Q: What is the target, and what kind of site does it offer?

A: It is bacterial 6-carboxy-5,6,7,8-tetrahydropterin synthase, and the site combines strands, loops and helices. All structures and binding outcomes here are computed, with no measurements behind them.

Q: The target sequence is: MYKLSALQNFSSAHYLNDYNGDCARLHGHNWKVLVEVSAAKLDASGMAVDFKDLNEIAWKVIGKFDHQVINEIEPFKTINPTAENLARYFYEEIKNYLPDNVKMGKIGLWETEKYLVEYCEL

The starting 65-residue minibinder is: GDDDDDEDIEIDAEEFEYYRSRLREFFGDYRDQSDNPNARRMSDDEFDRMLRRAIKRMKRRARAQ

Co-folded model of the target and the binder:
């Protein structure tokens, strides 16, 4: 089985609802996203998936939030835009666009350079 | 105009500039997307409208707590 990963970056702002700390005030991050997928077979050219296609699929979901306030975009108008909820959202949405021979692996999301949230199904 | 002031949520110039200056480094024209064909640049007017909307919504939600 092959595992393939692509890195995406986006810049956005958010605030956290129902919270009394500094995170309840609008602030910005340079986010990094790891998109990991897997495939069991290679094609005739020896590729599991074309990275150009993987990048396009990933950005179709992630790019909606670039240069935006995340709280202004569904579902985060109502769902609290925590790193955990973002990672799950990216996972579920990207999974829907993958070709049949490619399975979703995990999302890694860095809100800052120091802390990583990972989301996957078991 | 006067009709545009029906919102009872106000953002004074100092408050707006606080958020604007802090967020500009993430959203301004520094973004060169030669390696990311799907990236979009945001004009200063688009940024300011988005920011005012976001601040009003944030304050509205804080008031409802």
């Amino acid at each position: 089985m092959y595992k393939l990963s692509a890195l995406q970056n986006f810049s956005s702002a958010h605030y956290l609802n129902d919270y009394n700390g500094d995170c309840a005030r609008l602030h910005g991050h340079n986010w990094k996203v790891l998109v990991e997928v897997s495939a069991a077979k290679l094609d005739a050219s020896g590729m599991a998936v074309d990275f150009k296609d993987l990048n396009e699929i990933a950005w179709k979901v992630i790019g909606k939030f670039d240069h935006q306030v995340i709280n202004e975009i569904e579902p985060f108008k109502t769902i609290n835009p925590t790193a955990e909820n973002l990672a799950r959202y990216f996972y579920e949405e990207i999974k829907n666009y993958l070709p049949d021979n490619v399975k979703m692996g995990k999302i890694g999301l860095w809100e800052t350079e120091k802390y990583l949230v990972e989301y996957c199904e078991l | 105009g006067d009709d545009d002031d029906d919102e009872d949520i106000e953002i004074d110039a100092e408050e707006f500039e606080y958020y604007r200056s802090r967020l500009r480094e993430f959203f301004g024209d520094y973004r060169d997307q030669s390696d990311n064909p799907n990236a979009r640049r945001m004009s200063d007017d688009e940024f300011d409208r988005m920011l005012r909307r976001a601040i009003k919504r944030m304050k509205r939600r804080a008031r409802a707590q």

How do they meet?

A: The binder's second helix lies against target S12, A13 and L26 through N30. Its fourth helix meets target Y15, V69 and E72, and the stretch between reaches target W59, D66 and H67. Each variant edits the template, the best binder so far.

Q: Would one expect A39→M + A54→E to bind less well than the template?

A: Yes, weaker binding is predicted. Binder A39 grazes target W59 and D66, and A54 rests on target V69. The variant has no reliable placement. Glutamate may be unwelcome near target E72, but either edit could be responsible.

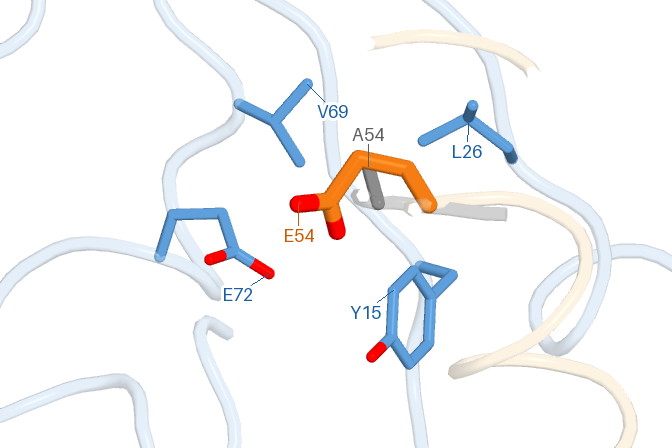
A54→E near target Y15, L26, V69 and E72, with the old side chain gray, the new one orange and the target's residues blue. In every panel, a dashed line is a polar contact in that particular model; the text counts only contacts that most of the models share.

Q: Is the binder improved by F27→G?

A: It appears not; predicted binding worsens. Binder F27 fits against target S12, A13, H67 and Q68. Glycine removes the ring and can loosen a helix, which may be why the docking becomes uncertain.

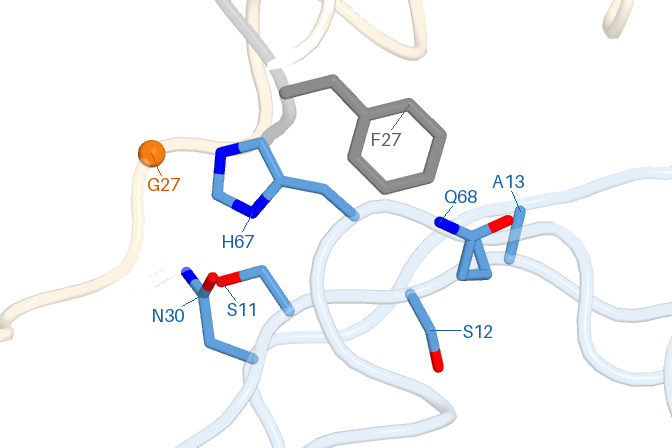
F27→G laid onto the template's pose, near target S12, A13, H67 and Q68.

Q: Any binding penalty from A54→Y?

A: Yes, a predicted penalty, with no dependable pose. Binder A54 sits directly against target V69, and the likely explanation is too little room for a ring.

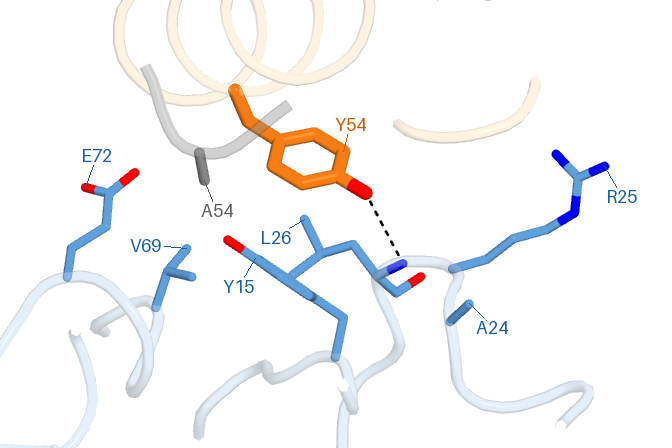
A54→Y near target Y15, L26, V69 and E72.

Q: Does L23→H + F27→M retain, exceed or fall short of the template's binding?

A: It is predicted to fall short. Binder L23 covers target A13, L26 and H27, beside the patch held by binder F27. A polar ring and a flexible chain may fill this surface poorly, though the uncertain structure cannot apportion blame.

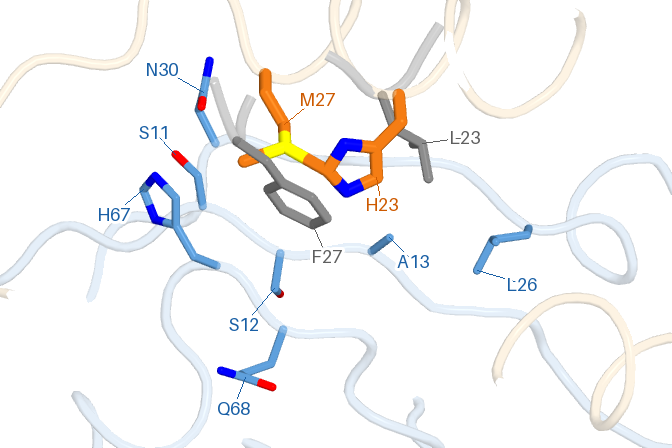
L23→H + F27→M laid onto the template's pose, near target A13, L26, H67 and Q68.

Q: A39→G + A54→G would impair recognition of the target. True?

A: Not true; predicted recognition stays steady, and the template stands. Binder G39 still brushes target D66, while G54 trades packing on target V69 for a backbone hydrogen bond to target E72. Salt bridges to target D66 and E72 disappear as new packing forms elsewhere. Binder position 54 seems to tolerate shrinking better than growing.

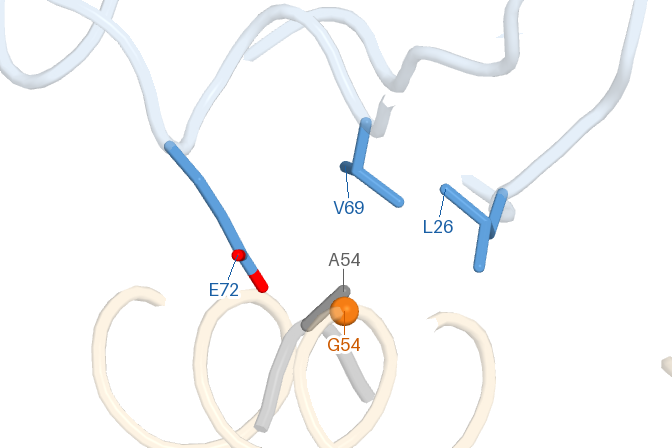
A54→G near target L26, V69 and E72.

Q: What happens to affinity with R61→A?

A: Predicted affinity holds steady, so the template keeps R61. That arginine hydrogen-bonds to target N17 and the backbone of target K77, whereas alanine only skims N17. The bonds may be worth little, or be offset by a new one from binder Y19 to target R25.

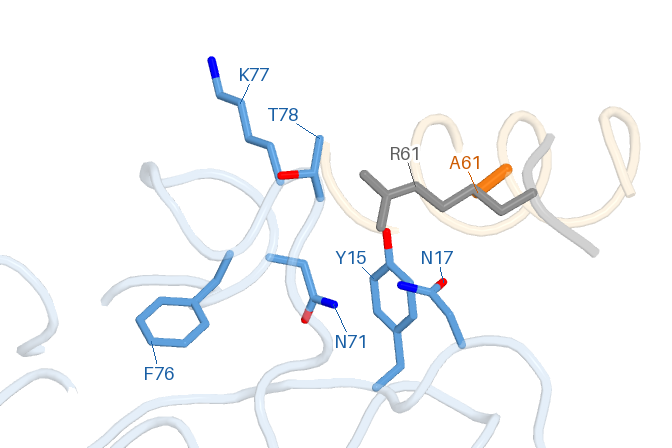
R61→A near target Y15, N17 and K77.

Q: Is L23→S + R57→Y predicted to bind less well than the template?

A: Yes, much weaker binding is predicted, and the variant cannot be placed reliably. Serine gives up leucine's nonpolar bulk, while tyrosine cannot reproduce the salt bridge from binder R57 to target E72. Both losses could matter.

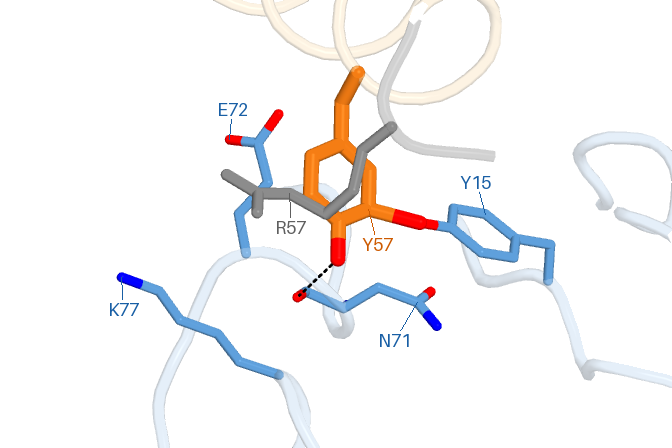
R57→Y near target Y15, N71, E72 and K77.

Q: Does F27→I + D35→R improve the binder?

A: It appears so; predicted binding improves, and this becomes the template. Binder I27 keeps the ring's partners and adds target V69. Binder R35 hydrogen-bonds to target Q8 and lies against target W59, where aspartate had no stable contact. A backbone hydrogen bond also joins binder G28 to target H67. Neither edit can be credited alone.

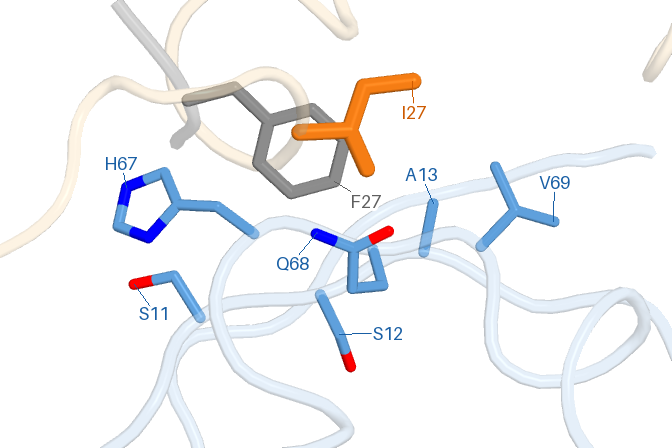
F27→I near target S12, A13, H67, Q68 and V69.

Q: Any penalty from I27→H + A54→K?

A: Yes, a large predicted penalty, with no trustworthy pose. Histidine brings polarity to the patch that binder I27 fills, and lysine adds length where A54 meets target V69. Either could disrupt the fit.

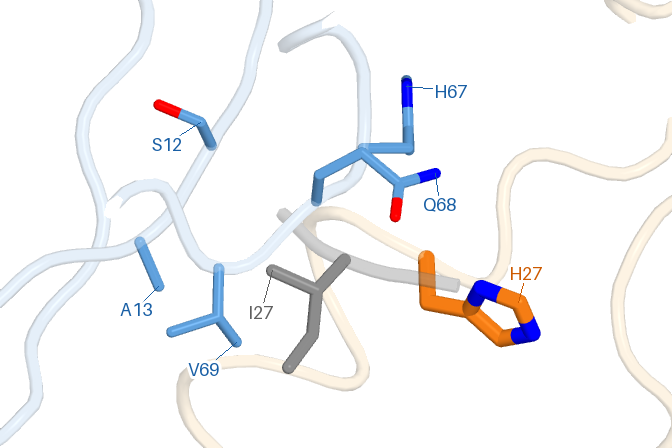
I27→H laid onto the template's pose, near target S12, A13, H67, Q68 and V69.

Q: Does R35→Q match, exceed or fall short of the template?

A: It matches it in predicted binding, and R35 stays. Glutamine loses the contacts with target Q8 and W59 at no evident cost. This hints that the earlier gain owes more to binder I27, although removing the aspartate could also contribute.

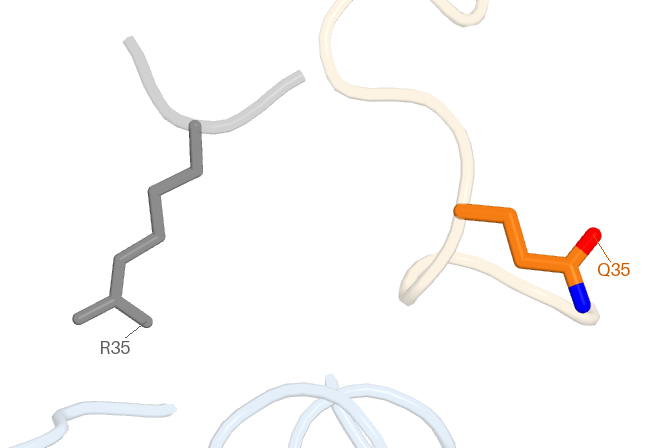
R35→Q with the template laid onto the new pose and no target residue close enough to draw.

Q: Y18→D + Y19→F would impair recognition. True?

A: True, predicted recognition is severely impaired and the placement is uncertain. Binder Y18 leans on target R25, while Y19 hydrogen-bonds to it and touches target L26. The edits remove one ring and the other's hydroxyl, and aspartate's possible attraction to the arginine does not seem to compensate.

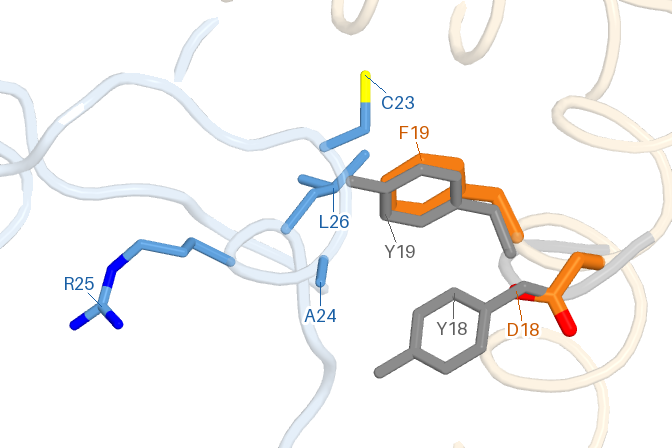
Y18→D + Y19→F near target C23, A24, R25 and L26.

Q: What happens to affinity with L23→S alone?

A: Predicted affinity falls, and no convincing pose emerges. Binder L23 packs against target L26 and H27, and small, polar serine probably leaves that surface uncovered.

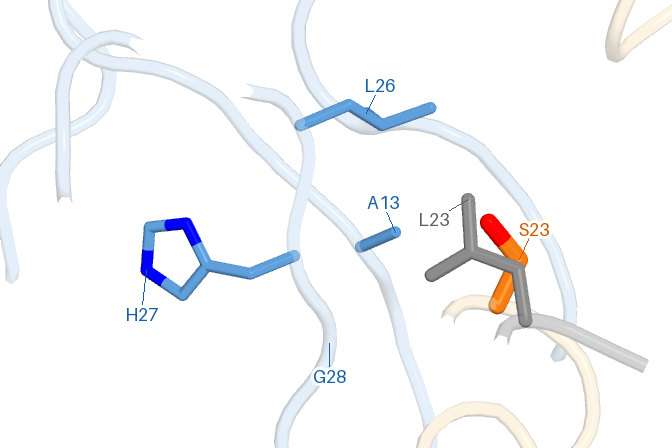
L23→S near target A13, L26, H27 and G28.

Q: Would one expect F26→G + R61→K to bind less well?

A: Yes, weaker binding is predicted. Binder F26 spreads over target S12, G28, H29 and N30, whereas glycine only grazes the last three. Binder K61 retains just the bond to target K77's backbone. The pose shifts, and binder I27 leaves target Q68 and V69. Given the earlier tolerance for R61→A, the missing ring is the likelier cause.

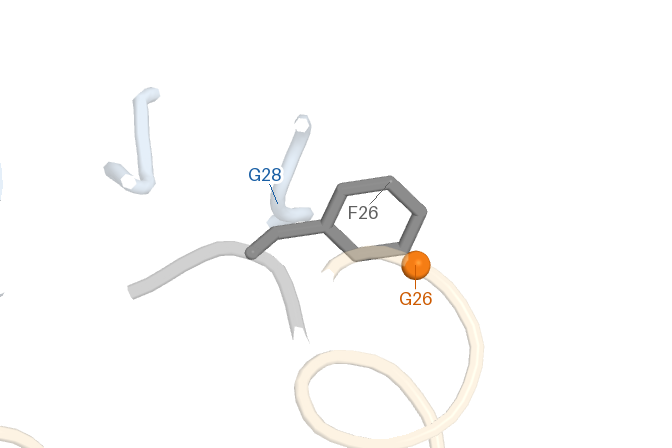
F26→G near target G28, with the template laid onto the new pose.

Q: Is the binder improved by F26→Y + R61→N?

A: It appears so; predicted binding is better, and both edits enter the template. Binder Y26 keeps a ring over target G28, H29 and N30. The shorter N61 gives up target K77 and hydrogen-bonds to target Y15 and N17, while binder M58 gains a backbone bond to that Y15. A closer fit along this loop may help, but the edits' shares are unresolved.

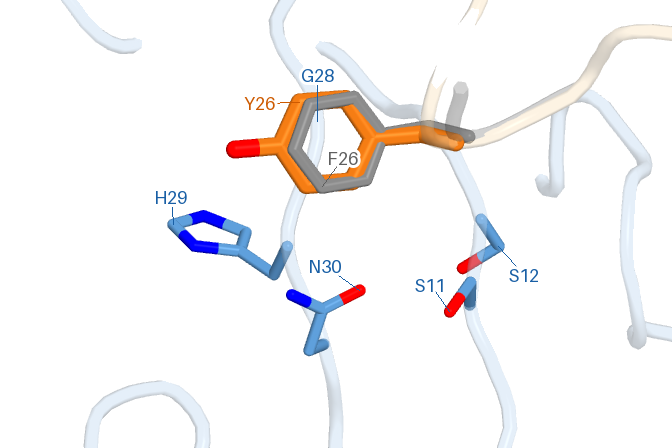
F26→Y near target S12, G28, H29 and N30.

Q: Any penalty from Y30→R + R35→K?

A: None is predicted, and no bonus either, so the template is unchanged. Binder position 30 has no lasting target contact before or after. Binder K35 lets go of target Q8 and W59, again suggesting that those contacts are dispensable.

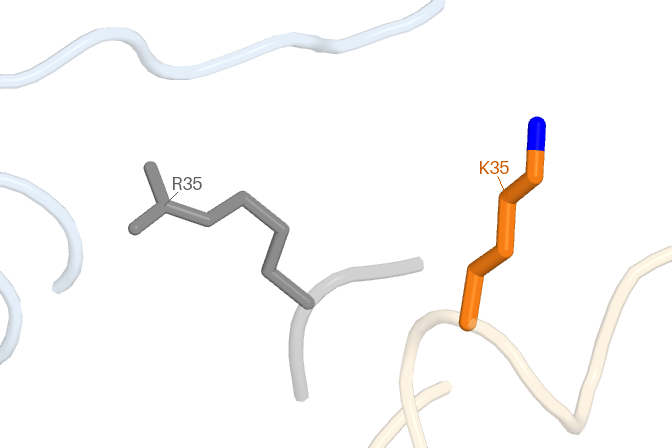
R35→K with the template laid onto the new pose and no target residue near enough to show.

Q: Does N38→K retain, exceed or fall short of the template's binding?

A: It is predicted to exceed it by a wide margin, and becomes the template. Binder N38 has no stable contact and lysine merely brushes target Q68, which explains little. However, the preceding binder loop gains hydrogen bonds: S34 to target D66, R35's backbone to target W59, and N36 to target G63's backbone. Lysine may act indirectly by settling that loop.

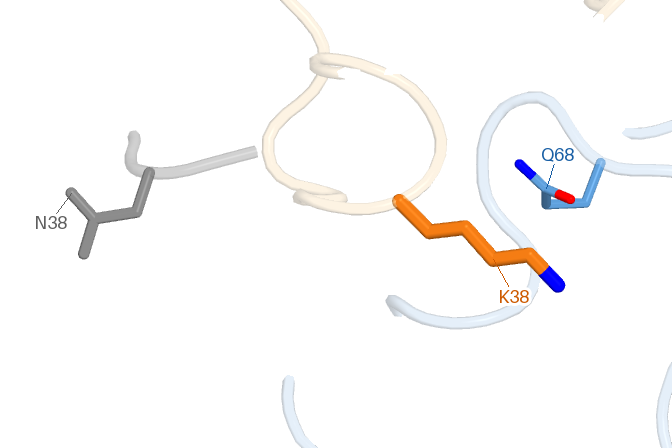
N38→K near target Q68, with the template laid onto the new pose.

Q: L23→F + R53→F would impair recognition. True?

A: True, predicted recognition suffers greatly. Binder F23 keeps target L26 and H27 but loses target A13. Binder F53 touches target E72 without arginine's salt bridge. Poorer shape matching, lost charge pairing or both could explain it.

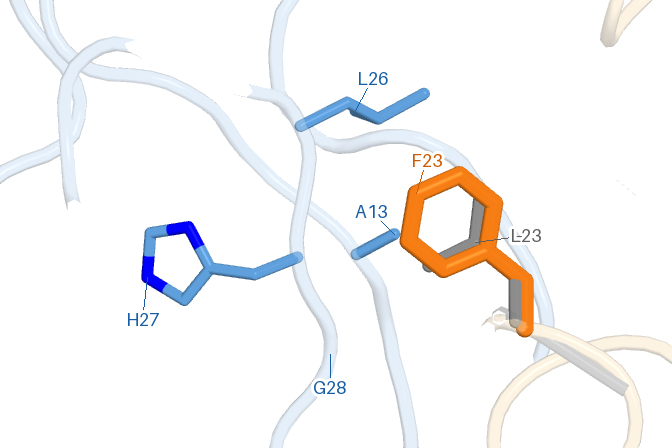
L23→F near target A13, L26, H27 and G28.

Q: What happens to affinity with Q33→E + E46→D?

A: Predicted affinity falls sharply. Neither binder position holds a steady target contact before or after, so direct contacts do not explain it. Binder R31, S34 and N36 lose contacts with target H67, D66 and G63 respectively, suggesting a disturbed loop.

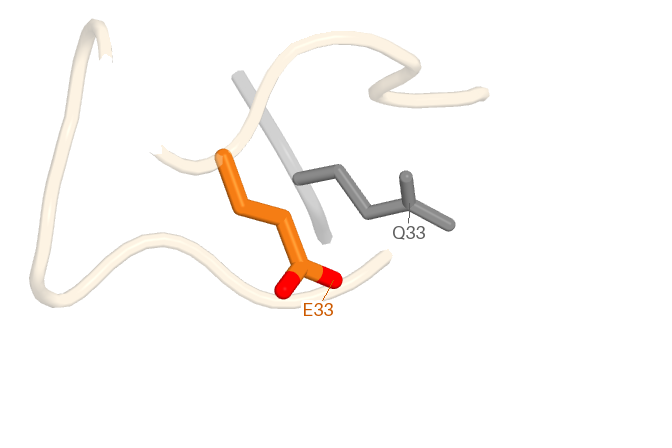
Q33→E, with no target residue close enough to draw.

Q: Is M50→L + Q65→S expected to bind less well than the template?

A: No, comparable binding is predicted, and the template stays. Binder L50 packs against target V69 and E72, where methionine only skims target H67 through V69. Binder S65 loses glutamine's hydrogen bond to target D18. The changes may cancel, or both may be minor.

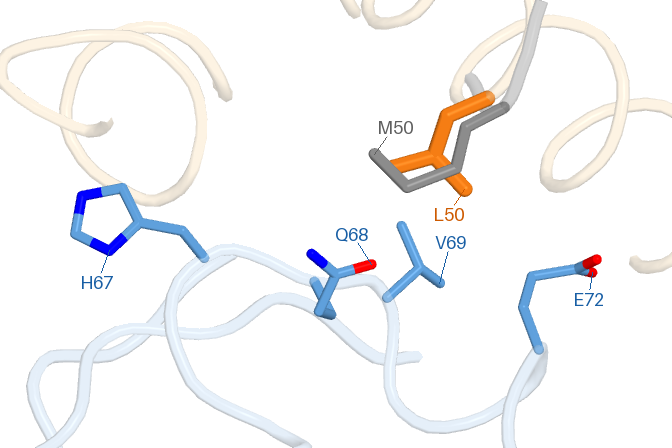
M50→L near target H67, Q68, V69 and E72.

Q: Which design is best overall?

A: The one carrying F26→Y + F27→I + D35→R + N38→K + R61→N. Its predicted binding is far better than the start's, with a confidently modelled interface.

Its sequence is: GDDDDDEDIEIDAEEFEYYRSRLREYIGDYRDQSRNPKARRMSDDEFDRMLRRAIKRMKRNARAQ

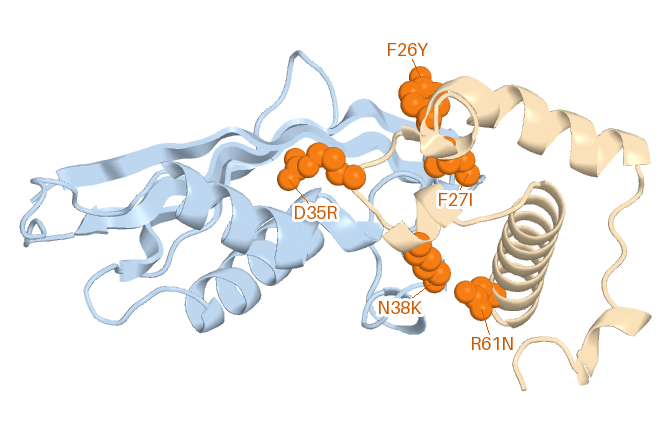
The final complex, with the target pale blue, the binder pale orange and side chains that differ from the start as orange spheres.

Q: What does this target want from a binder?

A: The predictions favor a close-fitting, largely nonpolar face on the second helix: leucine at binder 23 against target A13, L26 and H27, an aromatic ring at 26 over target G28 through N30, and isoleucine at 27 against target S12, A13, H67 and Q68. They also favor a small residue at binder 54 beside target V69, and lysine at 38 with the preceding loop bonded around target D66.

Evidence from paired edits supports keeping binder Y18 and Y19 near target R25, and R53 and R57 near target E72. Binder 35 and 61 accept more variety. The predictions argue against serine at binder 23, glycine at 26 or 27, bulk at 54, and Q33→E + E46→D, a conservative-looking pair without steady target contacts.